User: A small loop alanine, approached by two binder helices, sits amid the binding site on this target, a bacterial DUF7710 domain-containing protein.

Target: MPSIHNPDSIWVFHGEAAQFSGGLFSTKVNAEDWITRHQLTGILTRYPLDTGVYDWAIDRQYFQPRKEYQRSPRFIGRFTSASQEHEHYVNGKREGDSDEFSTETGNDVSDQ

Starting minibinder: GMRLIRRLKSRLAAYKFHLGSEGDIGQAIQQLEDLLQKYKASGIDNAEAEEALKAEFKALLDEQKEKYDKDESIMAMVYELDSFIDAQ

Predicted starting complex, target first:
Amino acid sequence: MPSIHNPDSIWVFHGEAAQFSGGLFSTKVNAEDWITRHQLTGILTRYPLDTGVYDWAIDRQYFQPRKEYQRSPRFIGRFTSASQEHEHYVNGKREGDSDEFSTETGNDVSDQ
Amino acid sequence: GMRLIRRLKSRLAAYKFHLGSEGDIGQAIQQLEDLLQKYKASGIDNAEAEEALKAEFKALLDEQKEKYDKDESIMAMVYELDSFIDAQ
């Protein structure tokens, strides 16, 4: 009901060697359809909406700042996390072990 | 165990994709991958092996904190992985 028309995350695609993202998608299915149609190589990553990745990672206990510079604007604005749910694609086909994230969702009713 | 190795490999693959595989960042990632492969190849999946992996991984991260202290991308990776290991 409320979660369908007000998503809390989006899927962002980065192509091989791309400096900028190539597409933002409301659902994984829409992103995968696009990746498959164009036989793309890259990474599809789930990003939280309205929460920066730095804050998200701290909230989830994936990151704890330990040095003063890790609280600086420059560090925060450049922060990346490898703990976001993600899939690798080669020529439109999923690669790697996608089961890595399925166990986490299996314990909860929703990971929204 | 093997789940920890898979979770760490997944994170390293994402860093390699976004930060690249050449230069200092590539060397830093490769060292961590080599350690994971060592434990995977051993085939030993018990509590003692997992604690040994965590300890050796943290020691390698500590070495990288010293070696790459001026590389903000490597340091961000190293501290995130350090926090991840502490949560395990």
């Amino acid at each position: 009901m409320p979660s369908i028309h007000n998503p809390d995350s989006i899927w962002v695609f980065h192509g091989e060697a791309a400096q900028f993202s190539g597409g933002l998608f409301s659902t994984k299915v829409n992103a995968e359809d696009w990746i498959t149609r164009h036989q793309l190589t890259g990474i599809l990553t789930r990003y939280p909406l309205d929460t920066g990745v730095y804050d998200w990672a701290i909230d989830r206990q994936y990151f704890q700042p330990r040095k003063e510079y890790q609280r600086s604007p420059r560090f925060i604005g450049r922060f990346t996390s490898a703990s976001q749910e993600h899939e690798h694609y080669v020529n439109g086909k999923r690669e790697g072990d996608s089961d890595e994230f399925s166990t986490e969702t299996g314990n909860d009713v929703s990971d929204q | 165990g093997m789940r920890l190795i898979r979770r760490l490999k997944s994170r390293l693959a994402a860093y390699k994709f976004h930060l690249g595989s050449e230069g200092d960042i590539g060397q830093a990632i490769q060292q961590l991958e080599d350690l994971l492969q060592k434990y995977k190849a051993s085939g030993i999946d018990n509590a003692e092996a997992e604690e040994a992996l965590k300890a050796e991984f943290k020691a390698l991260l500590d070495e990288q904190k010293e070696k790459y202290d001026k590389d903000e991308s490597i340091m961000a990776m190293v501290y995130e992985l350090d926090s991840f290991i502490d949560a395990q």

How should I read each round?

Expert: Each round edits the template, the best design so far, and is compared with it. All structures and binding outcomes are computed estimates, and none has been measured.

User: Binder Ser83, in helix 4, only grazes the target loop around Phe63. Could Ser83Ile give a tighter hold?

Expert: Yes, the predicted hold is tighter, and the edit enters the template. Ile83 rests against target Tyr62, Phe63 and Gln64. A branched hydrocarbon probably covers this aromatic patch better than a small hydroxyl group does.

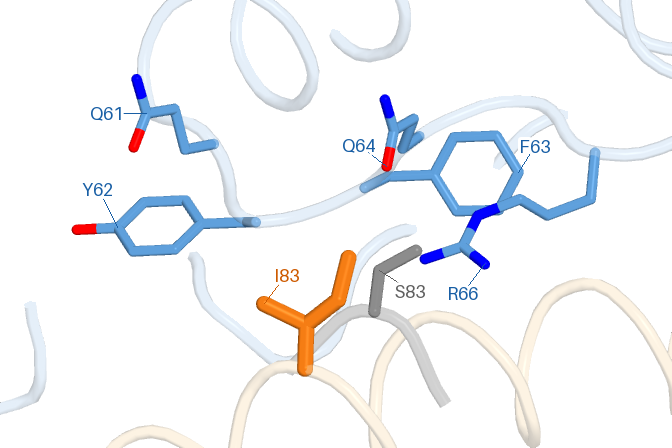
Ser83Ile beside target Tyr62, Phe63 and Gln64, with the old side chain gray, the new one orange and target residues blue. The close-ups each come from a single predicted structure, whose polar contacts are dashed; the text goes by what most predictions agree on, which may be fewer bonds.

User: Binder Leu19 in helix 1 brushes target Thr80, and binder Met75 in helix 4 skims target Tyr69 and Gln70. Is Leu19Val+Met75Leu likely to be stickier?

Expert: No, it is predicted to be far less sticky, and no reliable binding arrangement emerges. Such faint contacts don't explain the drop, and neither edit can be singled out.

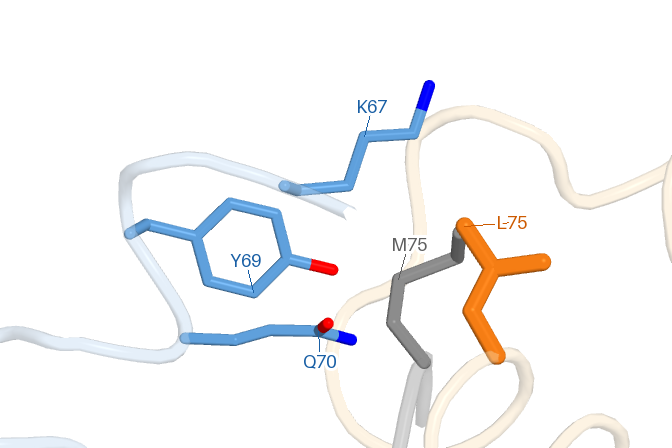
Met75Leu near target Lys67, Tyr69 and Gln70.

User: Binder Arg7, in helix 1, lies against target Glu100. What is the predicted effect of Arg7Tyr?

Expert: None. Tyr7 finds no steady partner, while hydrogen bonds appear from the binder's Ser10 backbone to target His88 and from binder Arg11 to target Ser83. These may offset the loss. The template keeps Arg7.

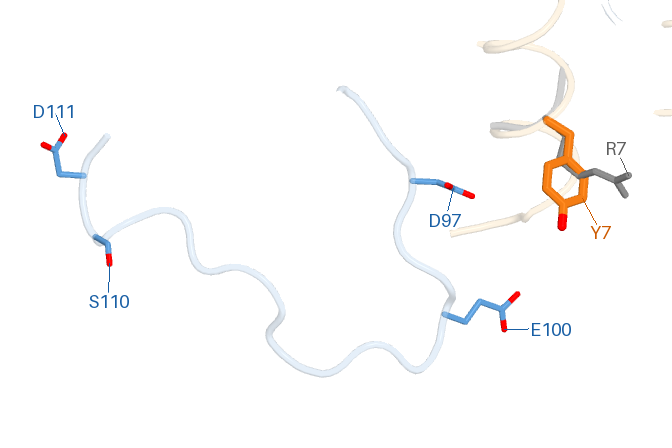
Arg7Tyr near target Asp97 and Glu100.

User: Binder Asp82, in helix 4, pairs with target Arg66 in the starting design but has no stable contact in the template. Could Asp82Glu tighten the hold?

Expert: Yes, the modelled hold tightens, and the edit is kept. Glu82 forms a salt bridge with target Arg66, probably because its extra methylene extends the carboxylate's reach. Binder Lys65 also now sits near that arginine, despite their like charges.

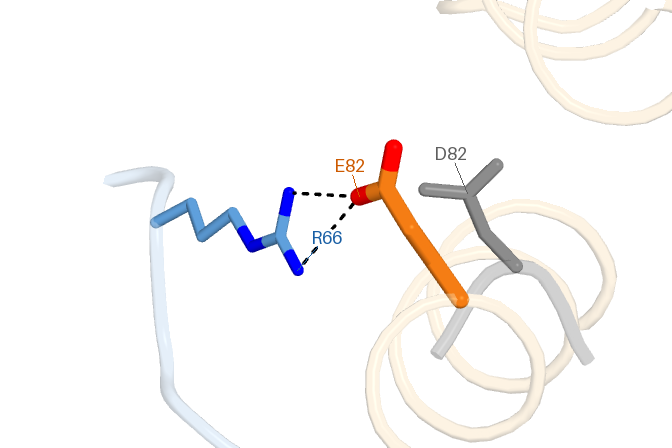
Asp82Glu beside target Arg66.

User: Binder Glu82 makes that bridge, while Lys40 in its helix 2 has no regular target partner. Is Lys40Thr+Glu82Asn likely to be stickier?

Expert: No, it is expected to be less sticky. Neither new residue engages the target steadily. Binder Arg7 gains contact with target Glu100, and binder Ala14 loses target Ala82. Losing the salt bridge to a neutral amide is the likeliest cause, though the edits aren't tested separately.

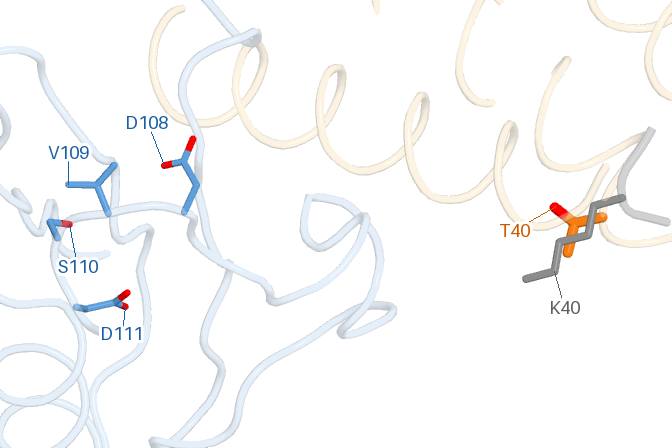
Lys40Thr with target Asp108, Val109, Ser110 and Asp111.

User: Binder Tyr15, in helix 1, leans on that loop alanine, target Ala82. What verdict describes the prediction for Tyr15Arg?

Expert: Decline, and a large one. Arg15 hydrogen-bonds to target Thr80 and lies against Ser81 and Ala82, but binder Ala14 and His18 lose their contacts with this loop. A flexible, charged chain may be a poor substitute for a broad ring here.

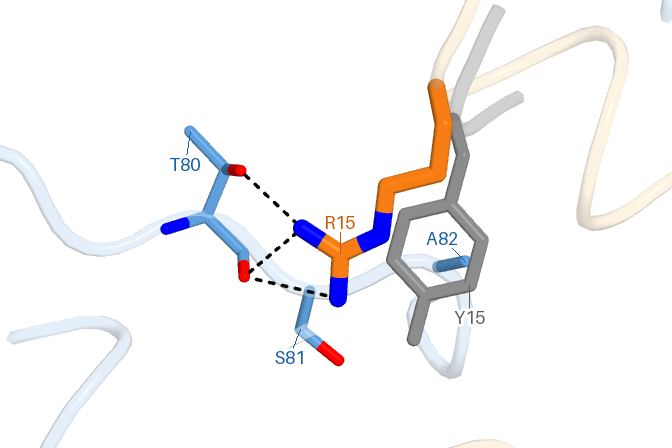
Tyr15Arg beside target Thr80, Ser81 and Ala82.

User: Binder Tyr79, in helix 4, rests on target Phe63, Arg66 and Gln70. Could Tyr79Asn strengthen the grip?

Expert: No, the computed grip is looser. Asn79 retains target Phe63 and hydrogen-bonds to the target's Gln64 backbone but gives up the other partners, and binder His18 loses target His14. The new bond apparently doesn't repay the lost packing.

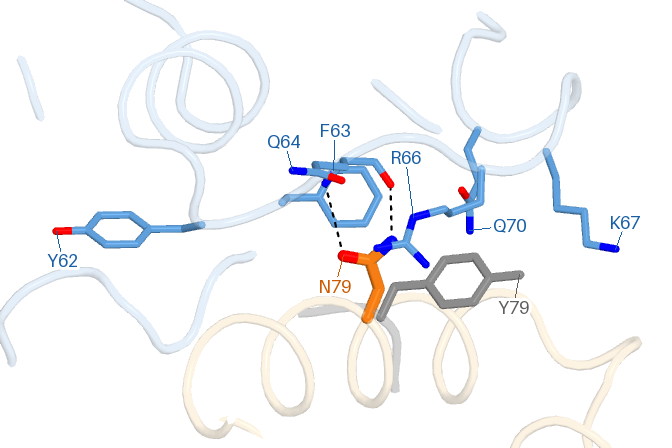
Tyr79Asn among target Phe63, Gln64, Arg66 and Gln70.

User: Binder Ala14, in helix 1, nestles against target Ala82 and His86. Would Ala14Leu make the binder stickier?

Expert: No, the prediction is less sticky. Leu14 adds target Ile43, yet binder His18, Tyr79 and Glu80 lose contacts with target Thr80, Phe63 and Ser83, respectively. The extra bulk may wedge the surfaces apart.

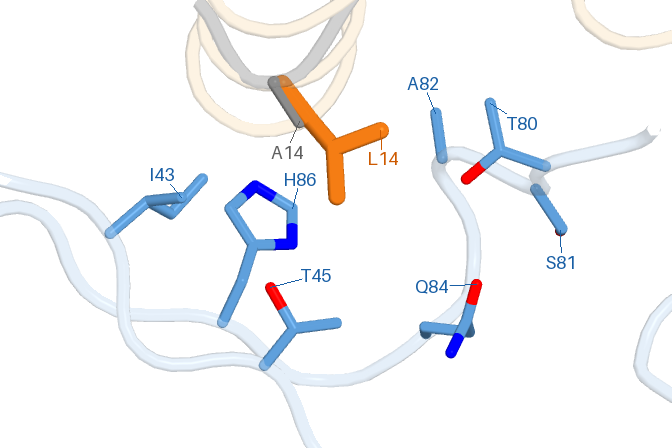
Ala14Leu among target Ile43, Ala82 and His86.

User: Binder Lys65, in helix 3, holds its positive charge near target Arg66. What is expected from Lys65Tyr?

Expert: Decline, a steep one. Tyr65 touches and hydrogen-bonds to target Lys67, while binder Phe17 loses target Gly15. Removing a repulsion looks helpful on paper, and these contacts don't account for so large a fall.

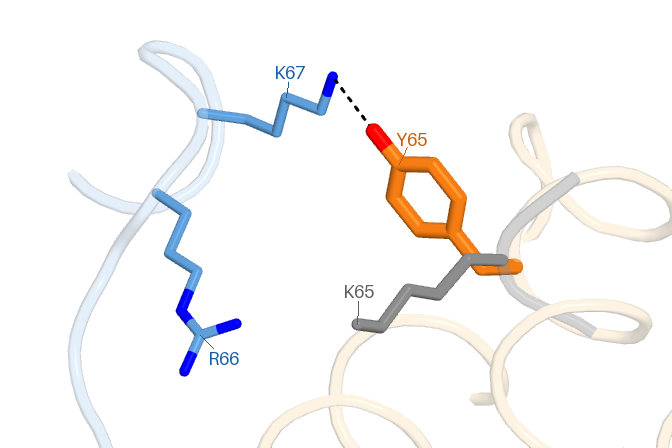
Lys65Tyr beside target Arg66 and Lys67.

User: Binder Tyr79 still spans target Phe63, Arg66 and Gln70. Could Tyr79Thr give a tighter hold?

Expert: No, the predicted hold stays similar, so the template keeps tyrosine. Thr79 touches both target Phe63 and Arg66, unlike asparagine, which suggests that this packing matters more than the ring itself. A new salt bridge from binder Arg6 to target Asp97 may also compensate.

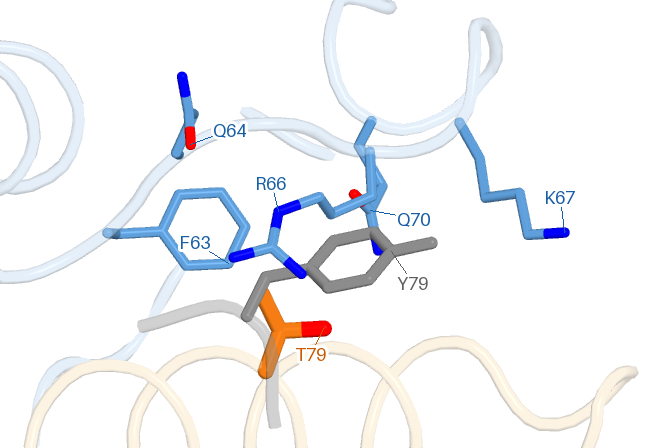
Tyr79Thr among target Phe63, Arg66 and Gln70.

User: Binder Asp69, in a loop, grazes target Tyr69. Binder Glu80, in helix 4, hydrogen-bonds to target Ser81, Ser83 and the Ala82 backbone. Is Asp69Glu+Glu80Asp likely to be stickier?

Expert: No, it is modelled as far less sticky, with no dependable placement on the target. The shorter Asp80 may fall short of those hydrogen-bond donors despite keeping the charge, although the loop edit could contribute.

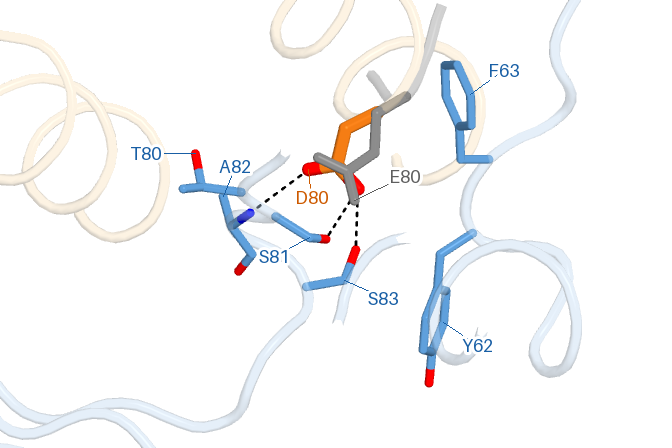
Glu80Asp near target Ser81, Ala82 and Ser83.

User: In helix 1, binder Arg11 touches target Ala82, and binder Phe17 covers target His14, Gly15, Glu16, Gly42 and Ile43. What is the forecast for Arg11His+Phe17Asn?

Expert: Decline, by a wide margin. His11 still meets target Ala82, but Asn17 keeps only target Ile43, and binder His18 loses target His14. A small amide probably cannot replace the ring's broad coverage, though the paired edit leaves the blame uncertain.

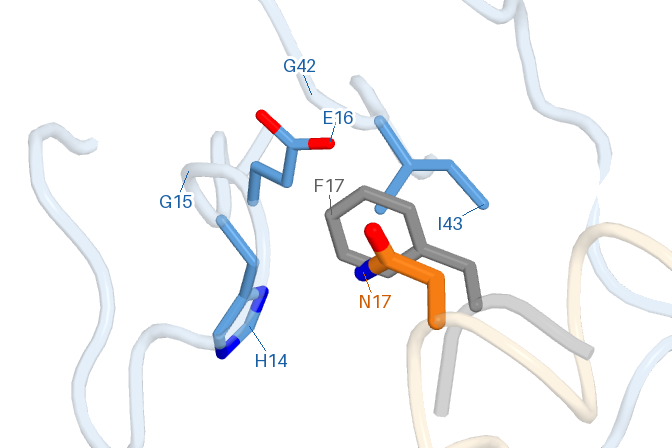
Phe17Asn beside target His14, Gly15, Glu16, Gly42 and Ile43.

User: Binder Lys65 remains near target Arg66, and binder Ala76 in helix 4 sits against target Phe75. Could Lys65Ile+Ala76Gly tighten the hold?

Expert: Yes, a tighter hold is predicted, and both edits join the template. Ile65 has no lasting target contact, and Gly76 only skims target Phe63, Gln70 and Phe75. Binder Leu19 settles onto target Thr80, while binder Ala14 leaves target Ala82. Charge relief or a closer fit might help, but neither edit is isolated, and the tyrosine result shows that removing Lys65's charge is no guarantee.

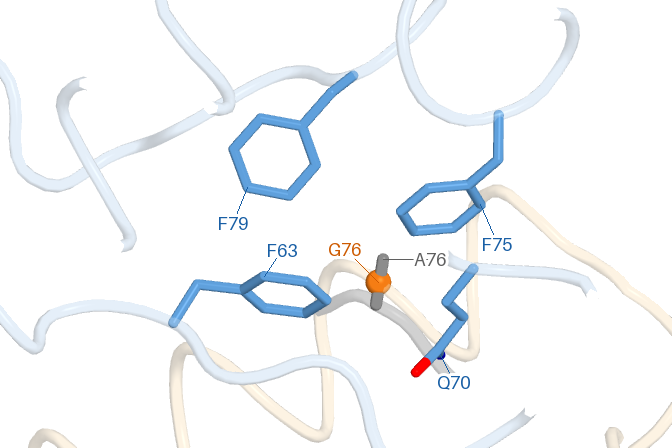
Ala76Gly near target Phe63, Gln70 and Phe75.

User: Binder Arg11 now touches target Ala82 and forms a salt bridge with target Glu100, while binder Glu80 keeps its hydrogen bonds. Is Arg11Asp+Glu80Ile likely to be stickier?

Expert: No, it is computed to be far less sticky, and no trustworthy complex emerges. Aspartate could repel target Glu100, and isoleucine's side chain cannot accept hydrogen bonds. Either or both could be responsible.

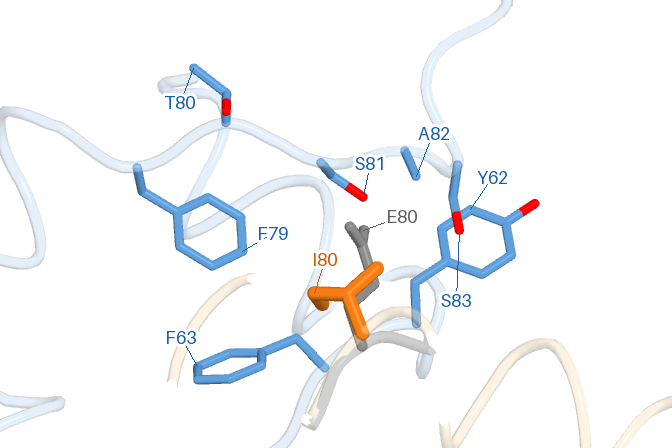
Glu80Ile near target Ser81, Ala82 and Ser83.

User: Binder Tyr15 now lies across target Thr80 and Ala82. What is predicted for Tyr15Ser?

Expert: Decline, a severe one. The binder can't be placed with confidence. Taken with the arginine result, this suggests that the ring's packing matters and a hydroxyl alone can't stand in for it.

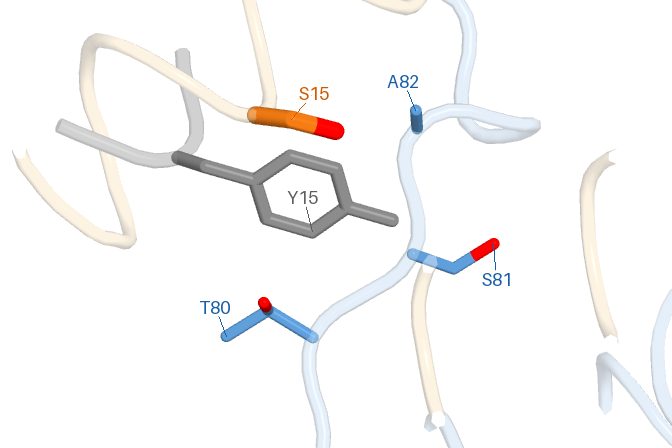
Tyr15Ser near target Thr80, Ser81 and Ala82.

User: Binder Leu19 rests on target Thr80, and binder Tyr79 on target Phe63, Arg66 and Gln70. Could Leu19Val+Tyr79Glu give a firmer hold?

Expert: No, the modelled hold is much looser. Val19 still reaches target Thr80, while Glu79 keeps only target Arg66. A carboxylate may suit this partly aromatic surface poorly. However, both variants containing Leu19Val fare badly, so valine, a weaker helix former, may share the blame.

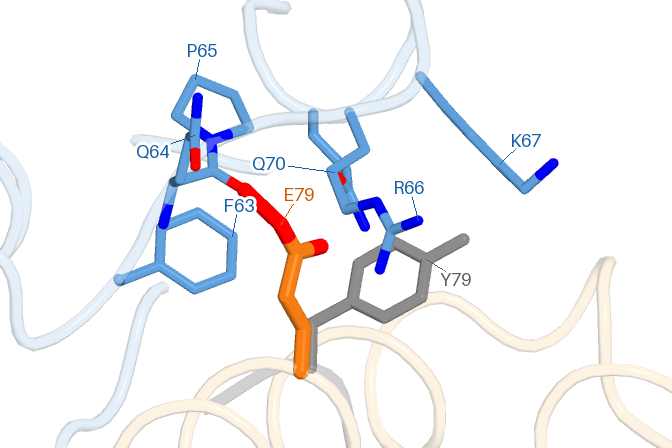
Tyr79Glu among target Phe63, Arg66 and Gln70.

User: Binder Arg7 now forms a salt bridge with target Glu100. Is Arg7Gln likely to be stickier?

Expert: No, predicted binding is about unchanged, and the template stays. Gln7 has no consistent partner, while binder Arg11 gains a hydrogen bond to target Ser83. As with tyrosine here, the arginine's contact seems dispensable.

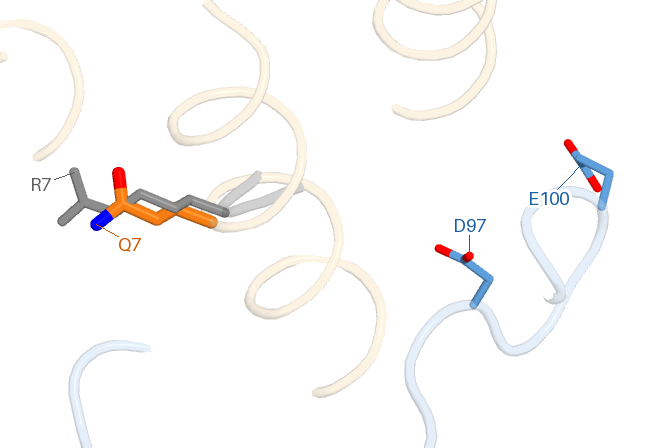
Arg7Gln near target Asp97 and Glu100.

User: Which design comes out best overall?

Expert: The template carrying Lys65Ile+Ala76Gly+Asp82Glu+Ser83Ile. It is predicted to bind far better than the starting design, with a confidently modelled interface.

Final sequence: GMRLIRRLKSRLAAYKFHLGSEGDIGQAIQQLEDLLQKYKASGIDNAEAEEALKAEFKALLDEQIEKYDKDESIMGMVYELEIFIDAQ

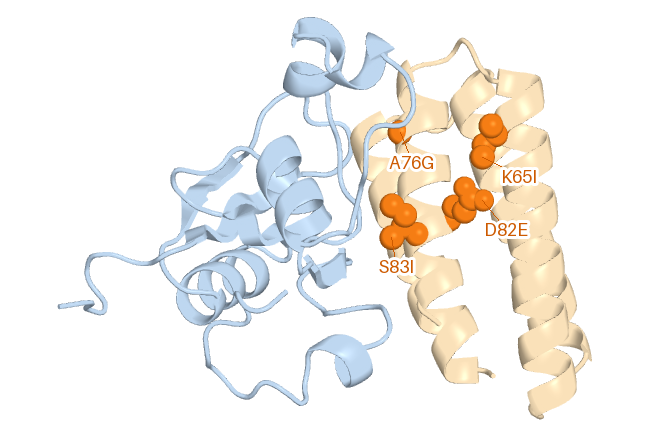
The final complex, with the target pale blue, the binder pale orange and side chains that differ from the start as orange spheres.

User: What does this target want from a binder?

Expert: On binder helix 4, the predictions favor a hydrophobic Ile83 against target Tyr62 and Phe63, a long acidic Glu82 reaching target Arg66, and Glu80 hydrogen-bonding to the target loop from Ser81 to Ser83. Binder position 79 accepts tyrosine or threonine, both of which touch target Phe63 and Arg66. Binder Ile65 and Gly76 are supported only as a pair.

On helix 1, they favor an aromatic Tyr15 over target Thr80 and Ala82, a small Ala14 beside target His86, and Phe17 spread across the patch around target His14 and Ile43. The case for keeping binder Phe17, Leu19 and Glu80 rests on contacts and paired edits, while position 7 tolerates change.

The predictions argue against bulk at binder position 14, losing the ring at 15, tyrosine at 65 and asparagine at 79, and probably against shortening or neutralizing the glutamates at 80 and 82. They also disfavor gaining a hydrogen bond at the cost of established packing.